# Side-chain swaps in a minibinder against a thioesterase domain-containing protein

Our target is a thioesterase domain-containing protein from Thermoactinomycetaceae.

Target sequence: MKIAWMDQAPEQWLEKFRFFTPIQVRFSDTDQLGHINNVSYFSYFEYGRIAYLEALDLTKSLLDASQRSAQGVIVTASLECQYLKQVHFGEKVSLGVRISRLGKSSADFEYALVTGENKTLSAAGRGAVVYIDPKTGKSQPIPEEVKDRIRAYEQKMEPIE

Starting binder sequence: GLRVWRDDRGRTVYVEVNGQFVDMRKVELVSMRVQQARNERGFLVPAYVVFRYRNRDTGEDIDLVFDVTGVAPADLLDKAREIVAEATYN

Co-folded model of the target and the binder:
């Protein structure tokens, strides 16, 4: 199977993920056949992104526009999910999250949804976020201290350009 | 637009989008992508939801592309859920 944005075998790609969070699948997330509805995966990606940023102590820097002196927030510019294996209600679900690329004003997130005791890769996702000034909506450079924290976390596993 | 045919149990059997007629019983969803575009003022706004299906018999991929221009960003996932519910063989 070929995934256009994945340049290596899924097993090697999955090894790049350091951060994982459990996903609580709700009954309302599933369709009439008991499979996770295809759109629900994007809600899991959002949850995992927030959990990842929380683990790096970056939520105030990137997600909280409510502060009077807040410099910026990230917004989603794109989001994609590749469906590899159907996932049933009641399966054990965990989500891996990593940042695979840092740009001047943007970052690429990758998501690995794994299921069951064997942690089978059941969905693979990615999405770009853009750091914006919440007052104007214009993109702006991600603060260097934020980039440094991301690089320190991810760089111990691979370089990020 | 989207046209949908359902069986007696309400399951979507056929879908027609942009002149392309697809038997939804013969395909599986391989990817879904939400794509934004910059409008004339430079802001990112929703533009497309793309569903890629693979025909199990032929191995060919078929993209169903839905223009979501004008859908508010907060409503985009709900709109995508509606599209999936209408187009998916259950």
């Amino acid at each position: 199977m070929k995934i256009a944005w994945m340049d290596q075998a899924p097993e090697q790609w999955l090894e790049k993920f350091r951060f994982f969070t459990p996903i609580q699948v709700r009954f309302s997330d599933t369709d009439q056949l008991g499979h996770i509805n295809n759109v629900s995966y994007f809600s899991y990606f959002e949850y995992g992104r927030i959990a990842y940023l929380e683990a790096l102590d970056l939520t105030k820097s990137l997600l909280d526009a409510s502060q009077r002196s807040a410099q910026g927030v990230i917004v989603t510019a794109s989001l994609e999910c590749q469906y590899l294996k159907q996932v049933h209600f009641g399966e054990k679900v965990s989500l891996g999250v990593r940042i695979s690329r840092l740009g001047k004003s943007s970052a690429d997130f990758e998501y690995a949804l794994v299921t069951g005791e064997n942690k089978t890769l059941s969905a693979a996702g990615r999405g770009a976020v853009v750091y914006i000034d919440p007052k104007t909506g214009k993109s702006q450079p991600i603060p260097e201290e934020v980039k440094d924290r991301i690089r320190a976390y991810e760089q111990k596993m691979e370089p990020i350009e | 637009g989207l046209r949908v045919w359902r069986d007696d149990r309400g399951r979507t059997v056929y879908v027609e989008v942009n002149g392309q007629f697809v038997d939804m019983r013969k395909v599986e969803l391989v990817s879904m992508r939400v794509q934004q575009a910059r409008n004339e003022r430079g802001f990112l706004v929703p533009a497309y939801v793309v569903f890629r299906y693979r025909n199990r018999d032929t191995g060919e991929d078929i993209d169903l592309v839905f223009d979501v221009t004008g859908v508010a960003p907060a409503d985009l996932l709900d709109k995508a859920r509606e599209i999936v519910a209408e187009a998916t063989y259950n």

Every structure and effect here is a model's prediction, and none has been tested in the lab.

## M32Y, R33F and N90E

We first log three binder swaps, M32Y, R33F and N90E. Predicted affinity for the target: much worse. Originally, binder M32 rests against target V39, F42 and Y83, R33 against target E80, and N90 only grazes the surface. The candidate has no reliable bound structure, so we cannot tell which swap does the damage.

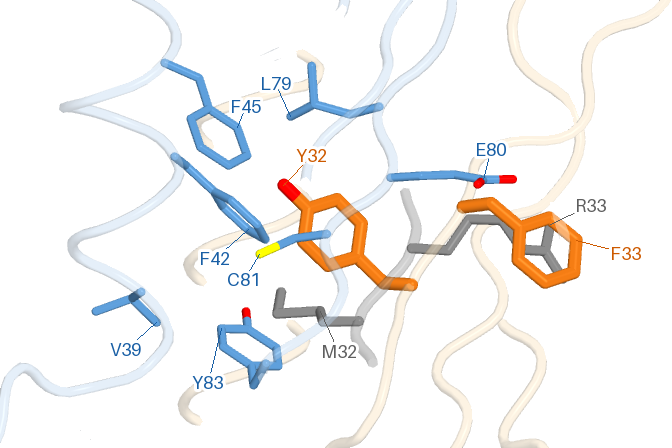
Binder swaps M32Y and R33F, with old side chains gray, new ones orange, and target residues, including V39, F42, E80 and Y83, blue. In every panel, a dashed line is a polar contact in that particular model; the text goes by what most predictions agree on, which may be fewer bonds.

## L29Y, M32H and V34I

Here L29Y, M32H and V34I together sharply lower predicted binding. In the starting design, binder L29 touches target N38 and Y83, while M32 and V34 make backbone hydrogen bonds with target C81 and L79. The candidate cannot be placed with confidence. The new side chains may disturb this strand pairing, but their effects are entangled.

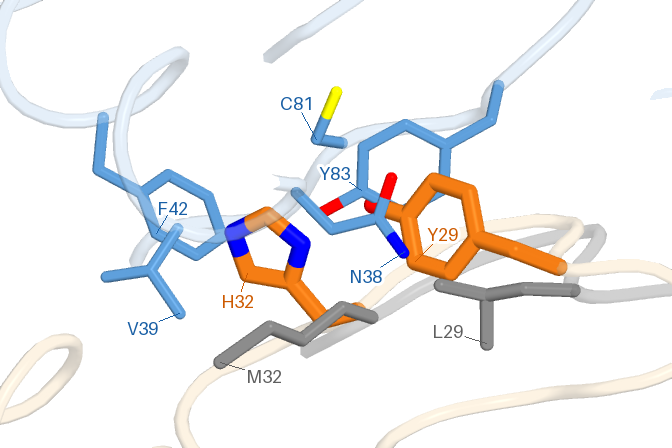
M32H and L29Y, laid onto the earlier design's pose, with target N38, V39, F42, C81 and Y83.

## A80G

We evaluate A80G, and the predicted effect on binding is unfavorable. A80, on the binder's helix, touches target V39; with glycine, no convincing complex emerges. Losing the methyl group may cost that contact, loosen the helix, or both.

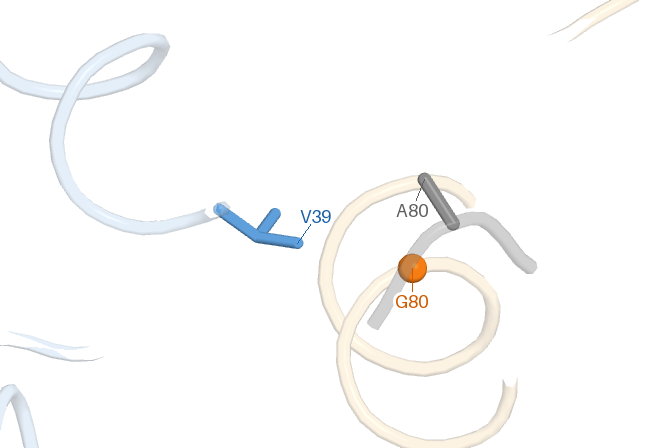
A80G with target V39.

## R81K

Next comes R81K. Predicted affinity: maintained. Arginine and lysine both lean from the binder's helix onto target V39, so either long hydrocarbon stem seems to serve. We keep arginine.

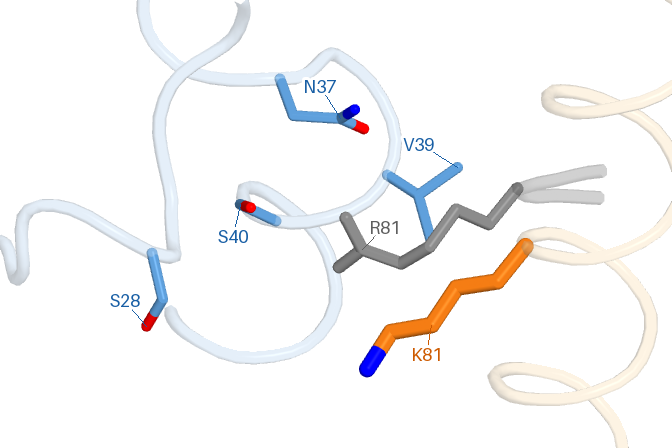
R81K with target S28, N37, V39 and S40.

## L29Y

Here L29Y, on its own, greatly lowers modelled binding. Leucine fits against target N38 and Y83, whereas the tyrosine candidate finds no dependable placement. Perhaps the ring is too bulky for this spot. This swap could account for the earlier loss with M32H and V34I, though it does not show those two to be harmless.

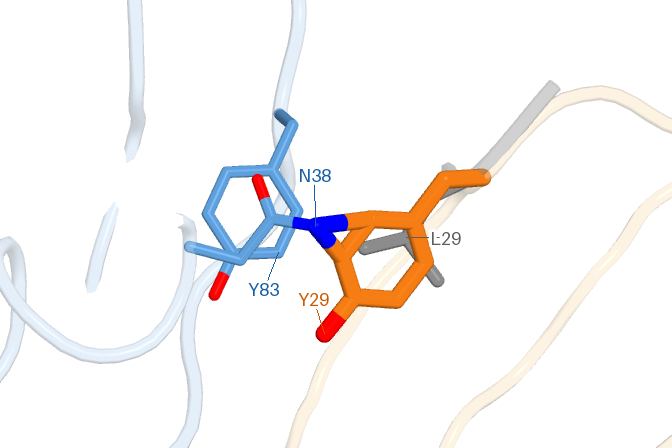
L29Y with target N38 and Y83.

## V30I

For V30I, the computed call on binding is neutral. This binder strand position meets target Y83 through a hydrogen bond between backbones, which isoleucine preserves.

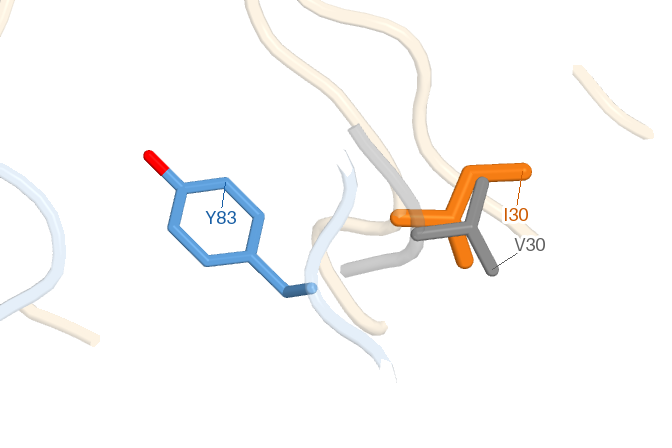
V30I with target Y83.

## V30Q

At the same position, we log V30Q. Expected affinity: unchanged. The backbone bond to target Y83 survives again. Since polar glutamine does about as well as two hydrophobic residues, the backbone is probably what matters here.

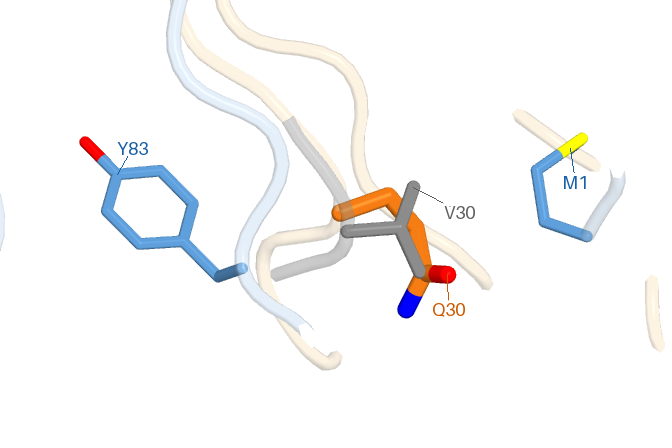
V30Q with target M1 and Y83.

## L44V

Here L44V keeps predicted binding steady. On the binder's next strand, leucine lies against target A77, while the shorter valine only brushes target T76. Binder F43 picks up a contact with target T136, which may compensate.

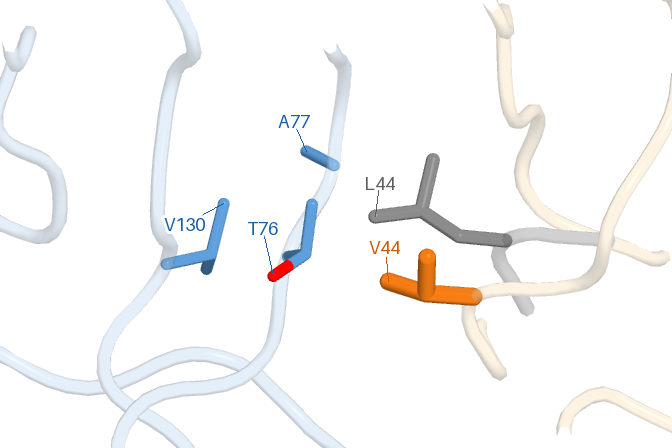
L44V with target T76, A77 and V130.

## N90M

We assess N90M, and the prediction for binding is neutral. The binder's terminal asparagine hardly reaches target Q32 and L33, and methionine makes no lasting contact, so there seems little to lose. The starting sequence remains the best design so far.

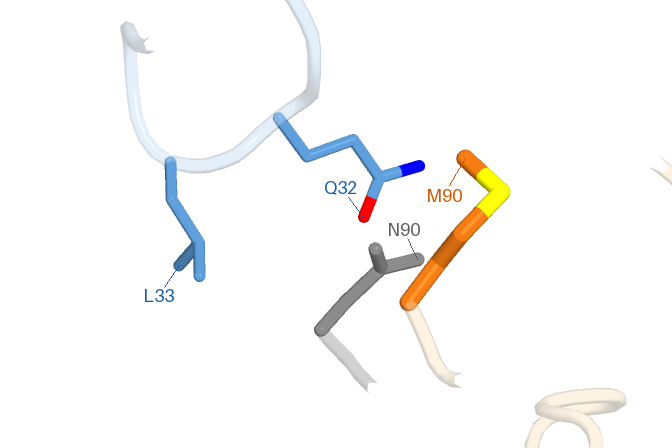
N90M with target Q32 and L33.

## Q36F

Now we log Q36F. Predicted affinity: greatly improved. On the binder's pairing strand, glutamine contacts only target A77, but phenylalanine spreads across target T76, A77 and S78. Elsewhere, binder R38 gains a hydrogen bond to the backbone of target G137, and binder F43 meets target T136.

A broad, nonpolar ring plausibly buries more of the target's strand than a flexible amide can, and may help its neighbors settle. This candidate becomes the best design so far.

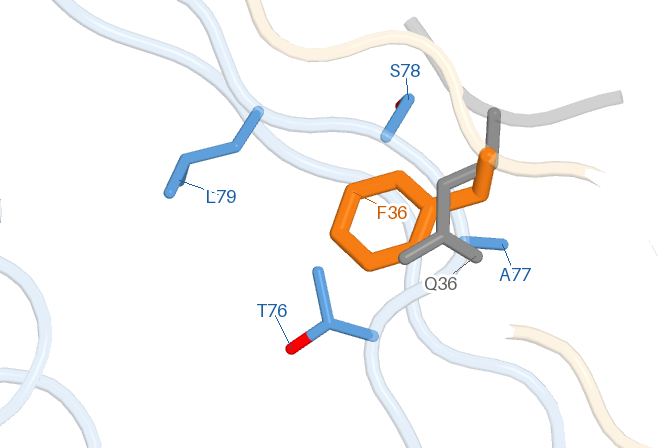
Q36F with target T76, A77, S78 and L79.

## G42A, L44G and R54E

Added to that design, G42A, L44G and R54E lower predicted binding. All three lie on one binder strand. Position 44 gives up target A77 and only skims target T76, while positions 42 and 54 lose faint contacts with target G137 and M1. Binder R38 also loses its bond to target G137, and binder F43 leaves target T136 and G137.

Glycine at position 44 may make the strand too flexible to support those contacts, but no swap is isolated here. We carry none forward.

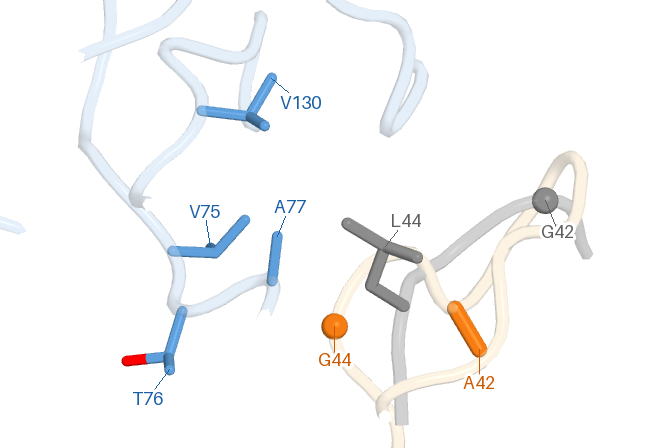
L44G and G42A with target V75, T76, A77 and V130.

## R54K

We evaluate R54K, and the computed verdict on binding is neutral. Arginine only just reaches target M1, and lysine keeps the positive charge without a consistent contact. The position looks peripheral, and arginine stays.

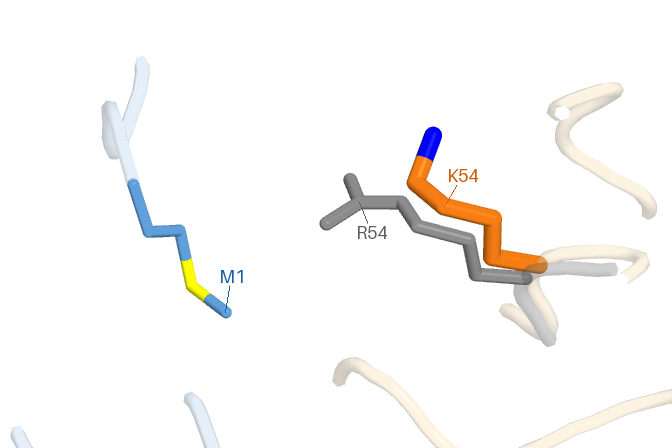
R54K with target M1.

## V34L

Our next entry is V34L. Modelled affinity: much improved. Leucine retains valine's backbone bond with target L79 and also reaches target F42. Farther along the binder strand, Q35 and F36 gain hydrogen bonds to the backbone of target A77, and R38 gains one to target S139, although F36 lets go of target S78.

The longer hydrophobic side chain may fill space beside the target's aromatic ring and let the strands pair more fully. With V34L joining Q36F, this is the best design so far.

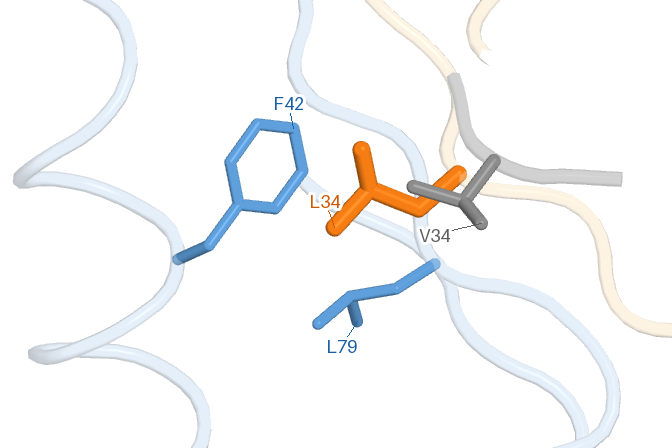
V34L with target F42 and L79.

## S31A

Here S31A leaves expected binding level. On the pairing strand, serine and alanine both sit against target Q82, suggesting that the hydroxyl contributes little. We retain serine.

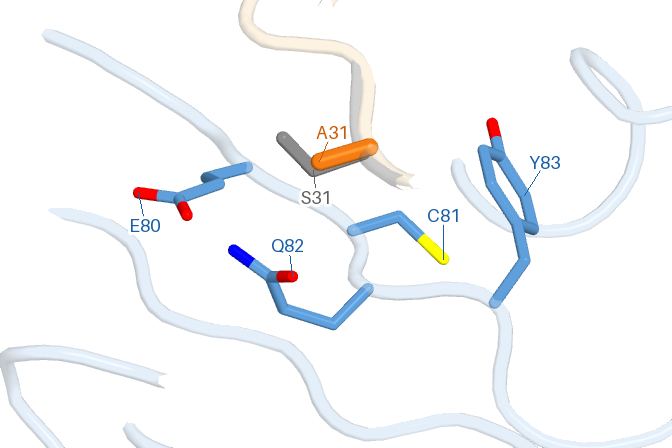
S31A with target E80, C81, Q82 and Y83.

## R41S

For R41S, the predicted call on binding is neutral. This binder loop residue has only a glancing contact with target T136 either way, so the long, charged side chain seems dispensable. The best design so far is unchanged.

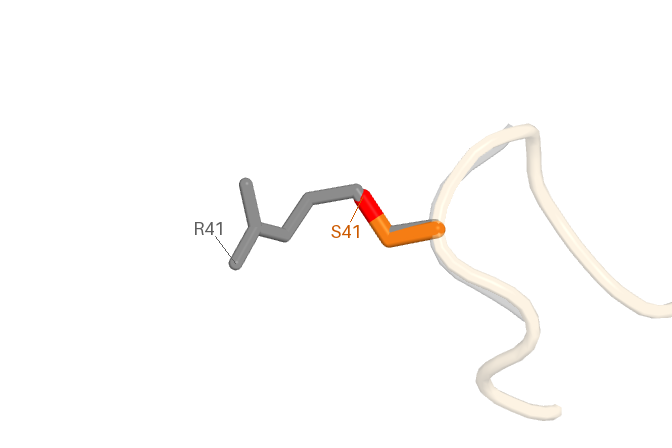
R41S, with no target residue close enough to be drawn.

## A80L, V84H and A87L

On the binder's helix, we log A80L, V84H and A87L. Predicted affinity: improved. Where alanine touches only target V39, L80 also reaches target F42. V84 by now scarcely meets target V39, whereas H84 nestles against target N38 and V39 and hydrogen-bonds to N38. Position 87 has no stable target contact before or after. Binder M32 and L34 also gain packing against target N38 and L79, respectively.

Leucine 80 plausibly extends the hydrophobic cluster while histidine supplies a polar partner at its rim. The swaps arrive together, though, so the credit belongs to the set, and we keep all three.

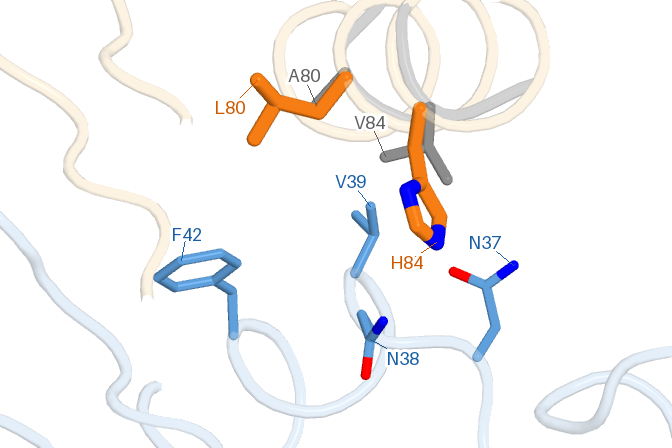
V84H and A80L with target N37, N38, V39 and F42.

## Q36F, V34L, A80L, V84H and A87L together

The best design overall carries these five swaps and is predicted to bind far better than the start, with a confidently modelled interface.

Final binder sequence: GLRVWRDDRGRTVYVEVNGQFVDMRKVELVSMRLQFARNERGFLVPAYVVFRYRNRDTGEDIDLVFDVTGVAPADLLDKLREIHAELTYN

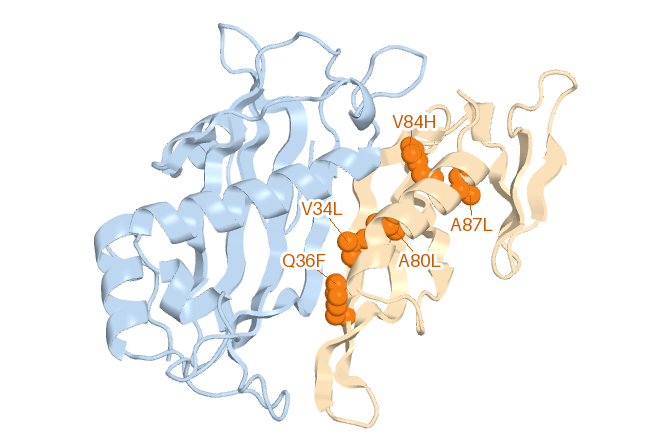
The whole final complex, with the target pale blue, the binder pale orange, and side chains that differ from the start as orange spheres.

So what does this target want? The predictions favor a binder strand whose positions 30, 32, 34 and 36 pair, backbone to backbone, with target Y83, C81, L79 and A77. The clearest side-chain preferences are leucine at 34, long enough to reach target F42, and phenylalanine at 36, covering target T76 and A77.

They also favor hydrophobic cover for target V39 and F42, supplied by binder M32, L77 and L80, with polar partners around it: binder H84 for target N38, and binder R81 for target N37 and S40. Support for L80 and H84 comes from a combined change. Binder R38 and F43 hold the target loop around G137, and binder L44 ends up against target V75 and V130.

Binder positions 30, 31, 41, 44, 54, 81 and 90 tolerate the single swaps tried, without gain. The predictions argue against tyrosine at 29 and glycine at 80. More tentatively, because these appear only alongside other swaps, they also discourage tyrosine or histidine at 32 and glycine at 44.